# Nanobody design review: fruit fly acylphosphatase-2

The target was acylphosphatase-2 from a fruit fly of the melanogaster group. The site on it comprised a helical face, with charged residues at one end and small or hydrophobic ones further along, and a neighboring strand.

Target sequence: MGIPDIRLLVTLDFEVYGHVQGLNLTKDTRDRCTKAGITGWVKNSKQGTIVGKMQGPKEEVDKLIAWLSSEGSPGCQIDRCDVRNVGNLSRLDYKDFAIRF

Starting nanobody (VHH) sequence: QVQLVESGGGLVRPGGSLRLSCAASGSVLSIPFAGWYRQAPGKQRELVARIFSYGQIEYADSVKGRFTISRDNAKNAVYLQMNSLKPEDTAVYYCNAFVIGTIQSSYWGQGTQVTVSS

Numbering is sequential along each chain and follows no antibody scheme. All structures were predicted and all outcomes computed from their interfaces, so nothing here was measured.

At the start, the binder's Phe33 in CDR1, framework Tyr37, and Arg50 and Phe52 in CDR2 covered the target helix between Asp62 and Ser70. In CDR3, Phe98 spanned helix and strand, while Ser105 met the target's Asp82 and Val83.

## Arg50→Lys

The Arg50→Lys swap in CDR2 was computed to be strongly unfavorable relative to the starting design. Arginine had rested against the target's Ala66 and hydrogen-bonded to Ser70. Lysine kept the charge, which suggested that arginine's reach or broad guanidinium group mattered, but the variant could not be placed reliably enough to confirm this.

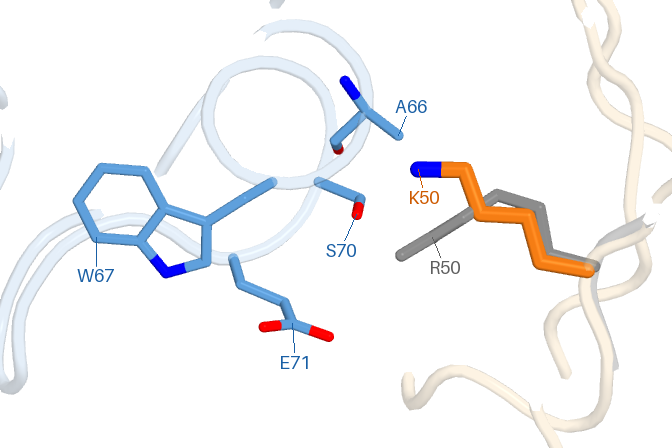
Arg50→Lys overlaid on the earlier pose near target Ala66, Trp67, Ser70 and Glu71, with the old side chain gray, the new one orange and target residues blue. Here and below, any dashes link polar atoms that lie close in one sampled model; the text counts only contacts that most of the models share.

## Phe52→Tyr

Phe52→Tyr, also in CDR2, came out neutral. Either ring lay against the target's Asp62, Lys63 and Ala66, and the added hydroxyl found no hydrogen-bond partner on the target. The starting design was retained.

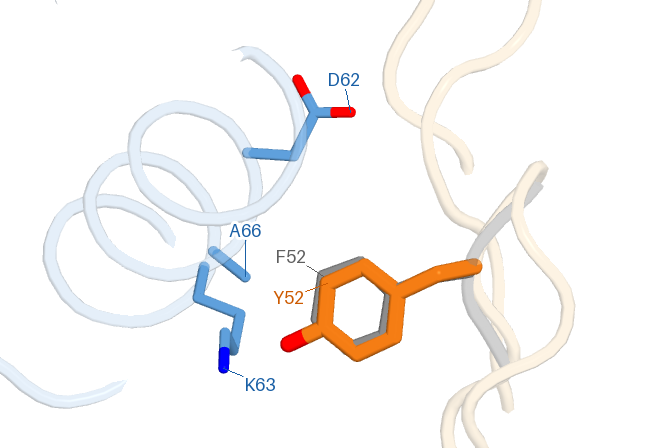
Phe52→Tyr beside target Asp62, Lys63 and Ala66.

## Pro32→Val and Tyr54→Met

Pairing Pro32→Val in CDR1 with Tyr54→Met in CDR2 made no appreciable computed difference. Valine settled against the target's Asp62, which proline had only grazed, and methionine reached Lys58 while keeping contact with Glu59. The binder's Arg50 lost its hydrogen bond to target Ser70. Extra nonpolar contact may have offered little on this charged patch, and neither swap was kept.

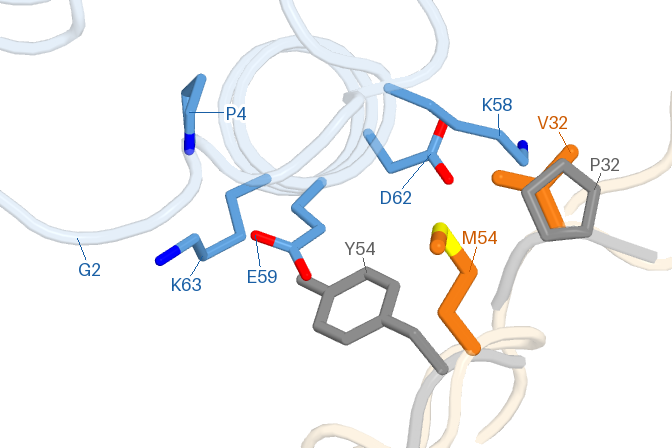
Pro32→Val and Tyr54→Met near target Lys58, Glu59, Asp62 and Lys63.

## Ile100→Tyr

With Ile100→Tyr in CDR3, the prediction stayed level with the starting design. Tyrosine largely gave up isoleucine's contact with Val86 in a target loop, and the binder's Phe98 and Ser105 lost their packing against target Cys81 and Asp82, respectively. These contacts appeared dispensable, but the swap brought no gain and was dropped.

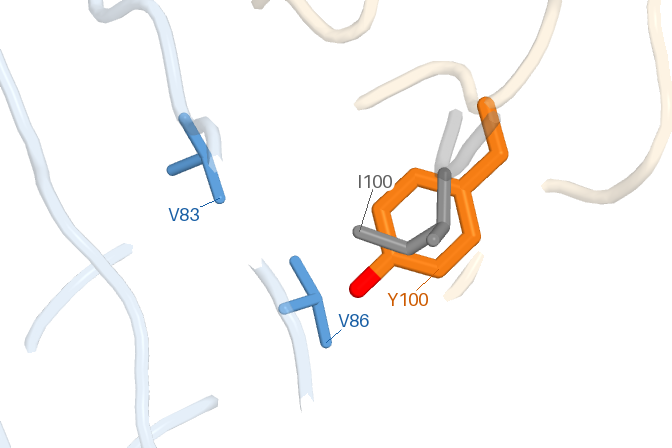
Ile100→Tyr with target Val83 and Val86.

## Ser106→His

A strongly unfavorable result was computed for Ser106→His in CDR3. Serine had made only glancing contact with the target's Cys81 and Asp82. An imidazole ring may have been too bulky so near the strand, although the variant had no dependable pose in which to check this.

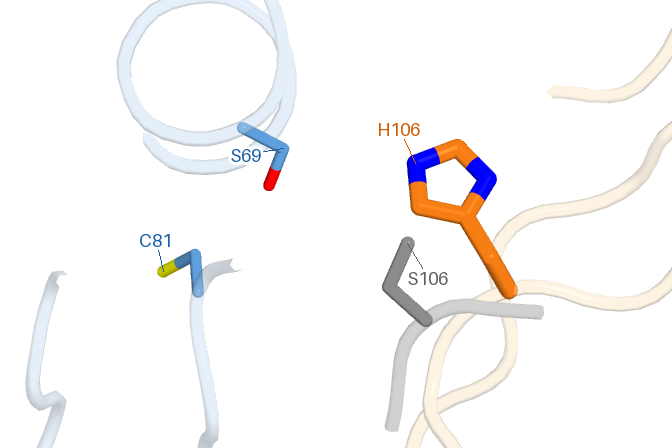
Ser106→His with target Ser69 and Cys81.

## Tyr54→Ser

Tyr54→Ser in CDR2 was computed to be favorable, and the variant became the best design so far. Tyrosine had leaned on the target's Glu59, whereas serine scarcely reached it, so the contacts alone did not explain the gain. A small polar residue plausibly suited this charged edge better than a ring that shielded the glutamate from water.

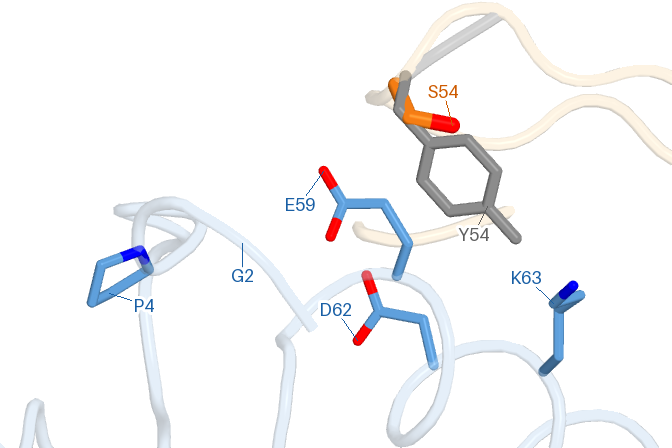
Tyr54→Ser near target Glu59, Asp62 and Lys63.

## Phe33→Glu

Made on the Ser54 design, Phe33→Glu in CDR1 was computed to be highly unfavorable. Phenylalanine had covered the target's Ile65 and Ala66, and without it the binder's placement became uncertain. The likely cause was the exchange of hydrophobic packing for a carboxylate, which is costly to bury against nonpolar side chains.

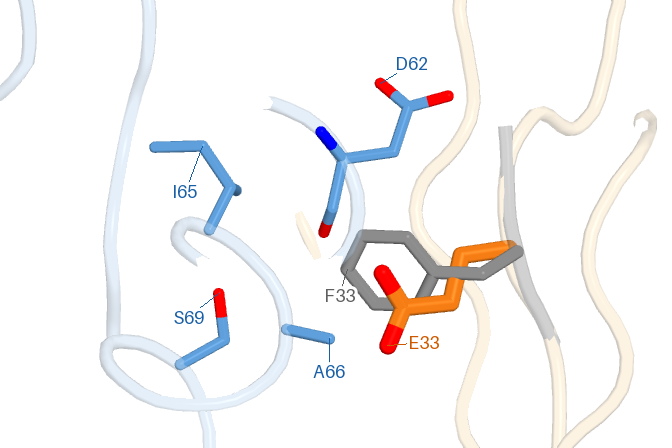
Phe33→Glu overlaid on the earlier pose, with target Asp62, Ile65, Ala66 and Ser69.

## Phe98→Ile and Ile103→Leu

The CDR3 swaps Phe98→Ile and Ile103→Leu were together computed to be unfavorable. In the best design so far, Phe98 touched the target's Ile65, Ser69, Cys81 and Val83, but isoleucine held only Ile65. Binder position 103 had no lasting contact either way.

The binder gained a hydrogen bond from Gln56 to target Lys63, and contact from Ser106 to target Arg80 and Cys81, but these did not compensate. Losing the ring between helix and strand was the likelier cause, though that swap was not tested alone.

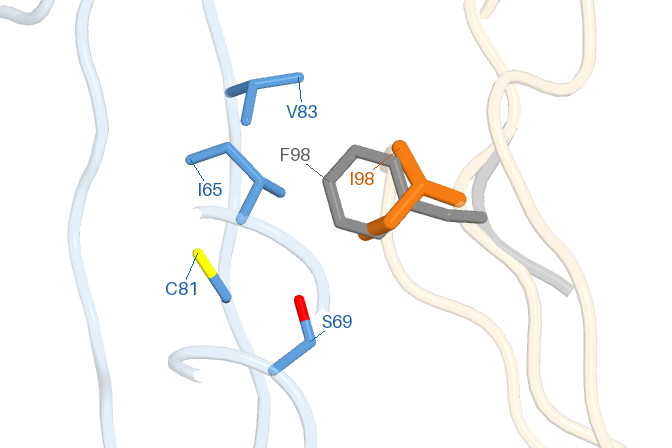
Phe98→Ile among target Ile65, Ser69, Cys81 and Val83.

## Pro32→Arg and Ser53→Asp

Combining Pro32→Arg in CDR1 with Ser53→Asp in CDR2 was computed to be strongly favorable. Where proline had been marginal, arginine lay along the target's Asp62 and formed a salt bridge with it. Aspartate replaced serine's hydrogen bond to target Lys58 with a salt bridge. Elsewhere, the binder's Phe33 reached target Asp62, Asn96 hydrogen-bonded to the backbone of target Ser69, and Gln104 met target Arg80, while Phe98 left target Cys81.

Each new residue also sat near a like charge, Arg32 by target Lys58 and Asp53 by target Asp62. The pair may therefore have worked as a balanced charge network, and neither could be credited alone. Both joined Ser54 in the best design so far.

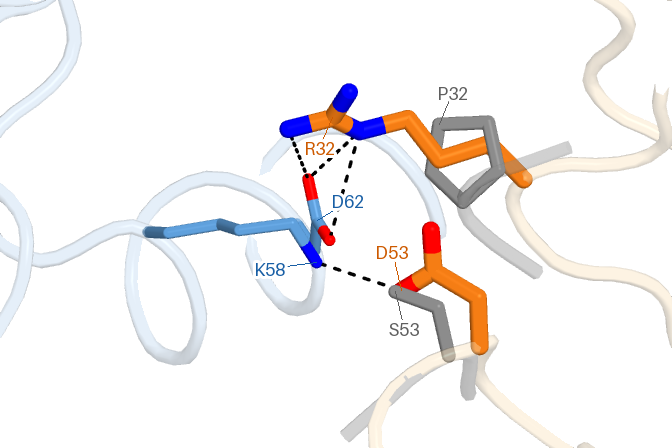
Pro32→Arg and Ser53→Asp with target Lys58 and Asp62.

## Ile103→Val

Against this updated design, Ile103→Val in CDR3 was computed to be neutral and was not kept. Neither side chain engaged the target consistently, so shortening it probably had little to disturb.

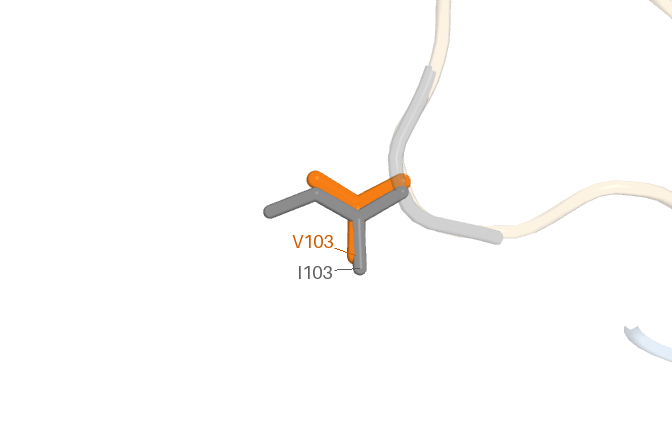
Ile103→Val, with no target residue near enough to draw.

## Gln56→Asp

Gln56→Asp in CDR2 left the computed outcome essentially unchanged. Aspartate formed a salt bridge with the target's Lys63, which glutamine had merely brushed. The attraction may only have repaid the cost of drawing both charges out of water, and Gln56 stayed.

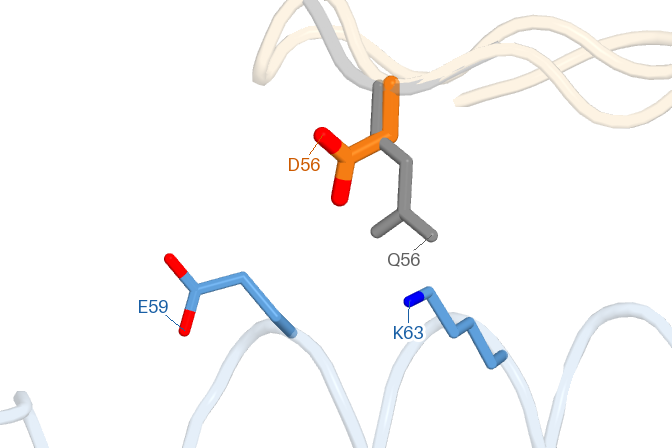
Gln56→Asp near target Glu59 and Lys63.

## Ser106→Thr

The Ser106→Thr swap in CDR3 was computed to be unfavorable. Threonine preserved the hydrogen bond that serine by now made to the backbone of target Cys81 and added contact with Arg80, while the binder's Phe98 regained target Cys81. However, binder Phe33 left target Asp62, and binder Asn96 and Trp108 lost their hydrogen bonds to the target backbone at Ser69 and Ile78, respectively. Taken with the histidine result, this suggested a tight spot where even an added methyl group shifted the binder.

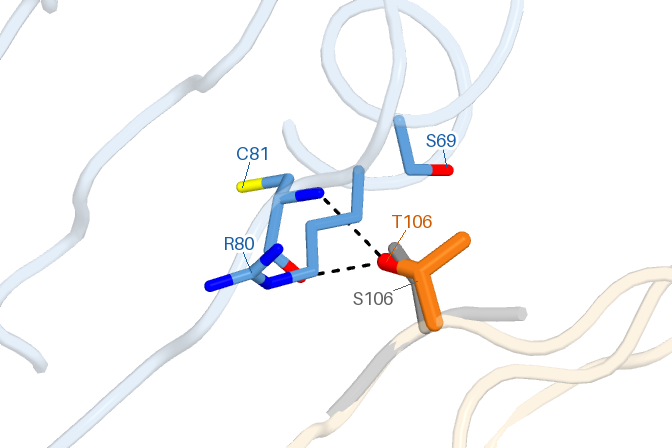
Ser106→Thr beside target Ser69, Arg80 and Cys81.

## Ser54→Gly

No clear change was computed for Ser54→Gly in CDR2. Serine's faint contact with target Glu59 disappeared, which supported the idea that the earlier gain at this position came from removing bulk. Serine was retained.

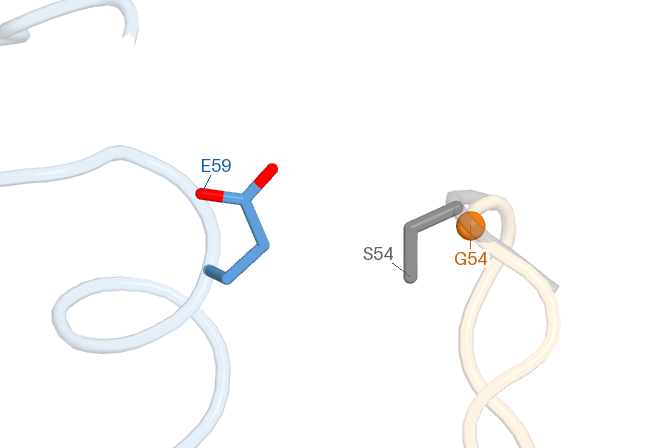
Ser54→Gly near target Glu59.

## Phe33→Tyr and Ser105→Gly

The variant with Phe33→Tyr in CDR1 and Ser105→Gly in CDR3 was computed to be on a par with the best design so far. Tyrosine kept the ring's contacts and added a hydrogen bond to the backbone of target Ala66, while glycine gave up serine's bonds to target Asp82 and Val83.

The binder's Gln104 gained packing and a backbone bond with target Val83, and Ser106 bonded to target Ser69. In exchange, binder Arg50 lost a salt bridge to target Glu71, Phe52 left target Ala66, and Asn96 released target Ser69. Gains and losses may have cancelled, and neither swap was carried forward.

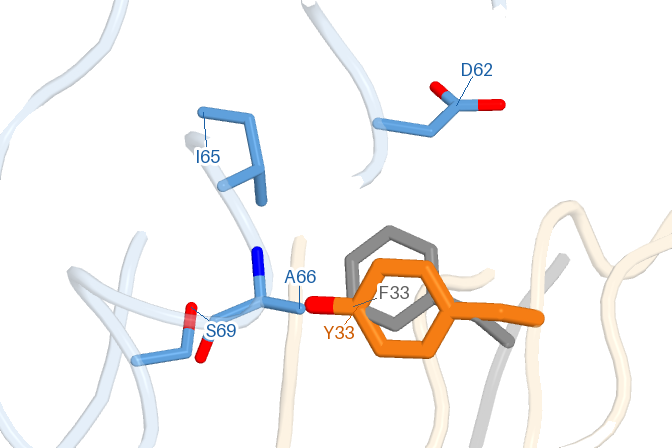
Phe33→Tyr with target Asp62, Ile65, Ala66 and Ser69.

## Phe52→Tyr and Ser105→Tyr

An unfavorable outcome was computed for Phe52→Tyr in CDR2 together with Ser105→Tyr in CDR3. Tyr52 lost contact with target Ala66. Tyr105 lay against target Arg80 and Asp82 without serine's hydrogen bonds, and binder Gln104 left target Arg80. New backbone bonds from binder Gln104 and Ser106 to the target strand did not make up the difference. Since Phe52→Tyr alone had been neutral, albeit on an earlier design, bulk at position 105 was the more probable cause.

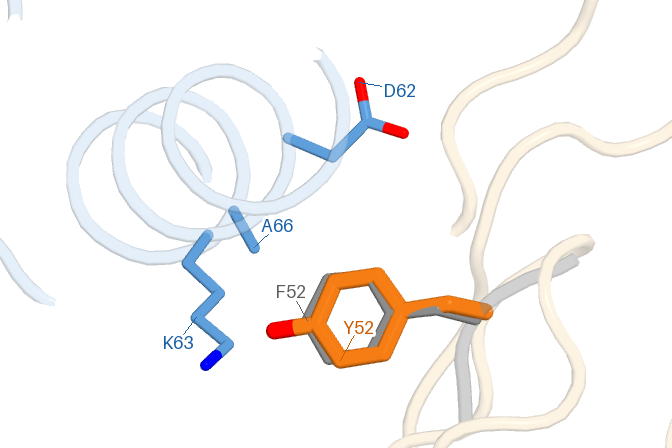
Phe52→Tyr with target Asp62, Lys63 and Ala66.

## Phe52→His

Phe52→His in CDR2 was neutral in the computation and was not adopted. The smaller ring held the target's Asp62 and Lys63 but not Ala66. Binder Phe33 left target Asp62, and binder Gln104 left target Arg80. Possibly offsetting this, the binder's Gln104 and Ser106 paired with the target strand's backbone, while Ser105 exchanged one hydrogen bond to target Asp82 for another.

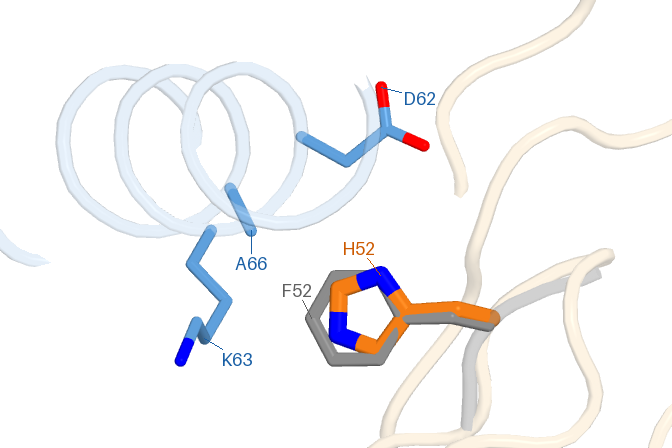
Phe52→His beside target Asp62, Lys63 and Ala66.

## Gln104→Ile

Gln104→Ile in CDR3 was computed to be favorable and was kept. Glutamine had rested on the target's Arg80, whereas isoleucine lay against Val83 and bonded to it backbone to backbone. Binder Ser106 paired likewise with target Cys81. Between them, Ser105 traded its earlier bonds for new ones to target Asp82 and the Cys81 backbone.

Similar backbone pairing had appeared in variants that did not improve, so it was probably insufficient alone. Isoleucine's β-branched shape, which favors extended backbones, and its hydrophobic match with valine may have made the difference.

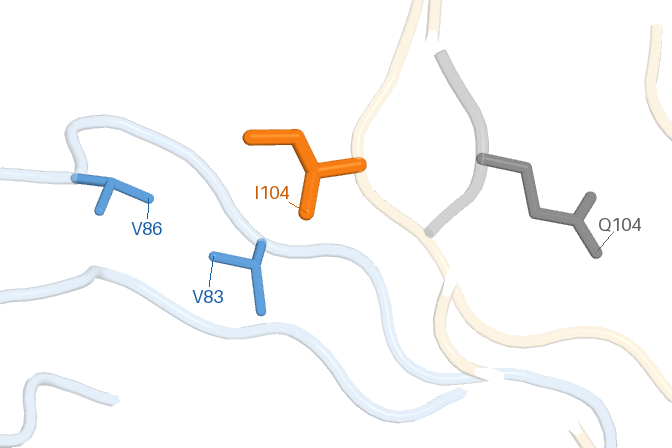
Gln104→Ile with target Val83 and Val86, the earlier binder overlaid on the new pose.

## The final design and what the target favored

The best design overall carried Pro32→Arg, Ser53→Asp, Tyr54→Ser and Gln104→Ile. It was computed to be far more favorable than the start, and its interface was predicted with confidence.

Final sequence: QVQLVESGGGLVRPGGSLRLSCAASGSVLSIRFAGWYRQAPGKQRELVARIFDSGQIEYADSVKGRFTISRDNAKNAVYLQMNSLKPEDTAVYYCNAFVIGTIISSYWGQGTQVTVSS

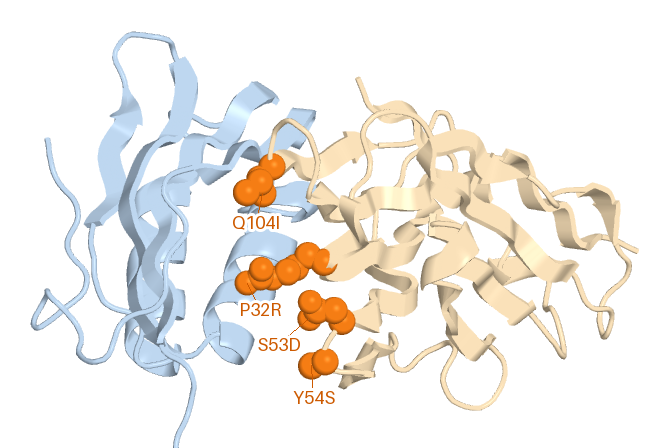
The final complex, with the target pale blue, the binder pale orange and side chains that differ from the start as orange spheres.

The predictions favored a binder with aromatic rings at positions 33 and 98, covering the target's Ile65, Ala66 and Val83. Around this core, binder Tyr37, Asn96 and Trp108 supplied hydrogen bonds but were never varied, and position 50 preferred arginine to lysine. Binder position 52 accepted phenylalanine, tyrosine or histidine, while single swaps at 56, 100 and 103 mattered little.

At the charged end of the helix, the models favored Arg32 and Asp53 together opposite the target's Asp62 and Lys58, with a small residue at binder position 54. Along the target strand, they favored CDR3 backbone pairing, with hydrophobic Ile104 followed by small residues at 105 and 106. They argued against a negative charge at binder position 33, anything larger than serine at 106 and, less certainly, losing the ring at 98 or adding one at 105.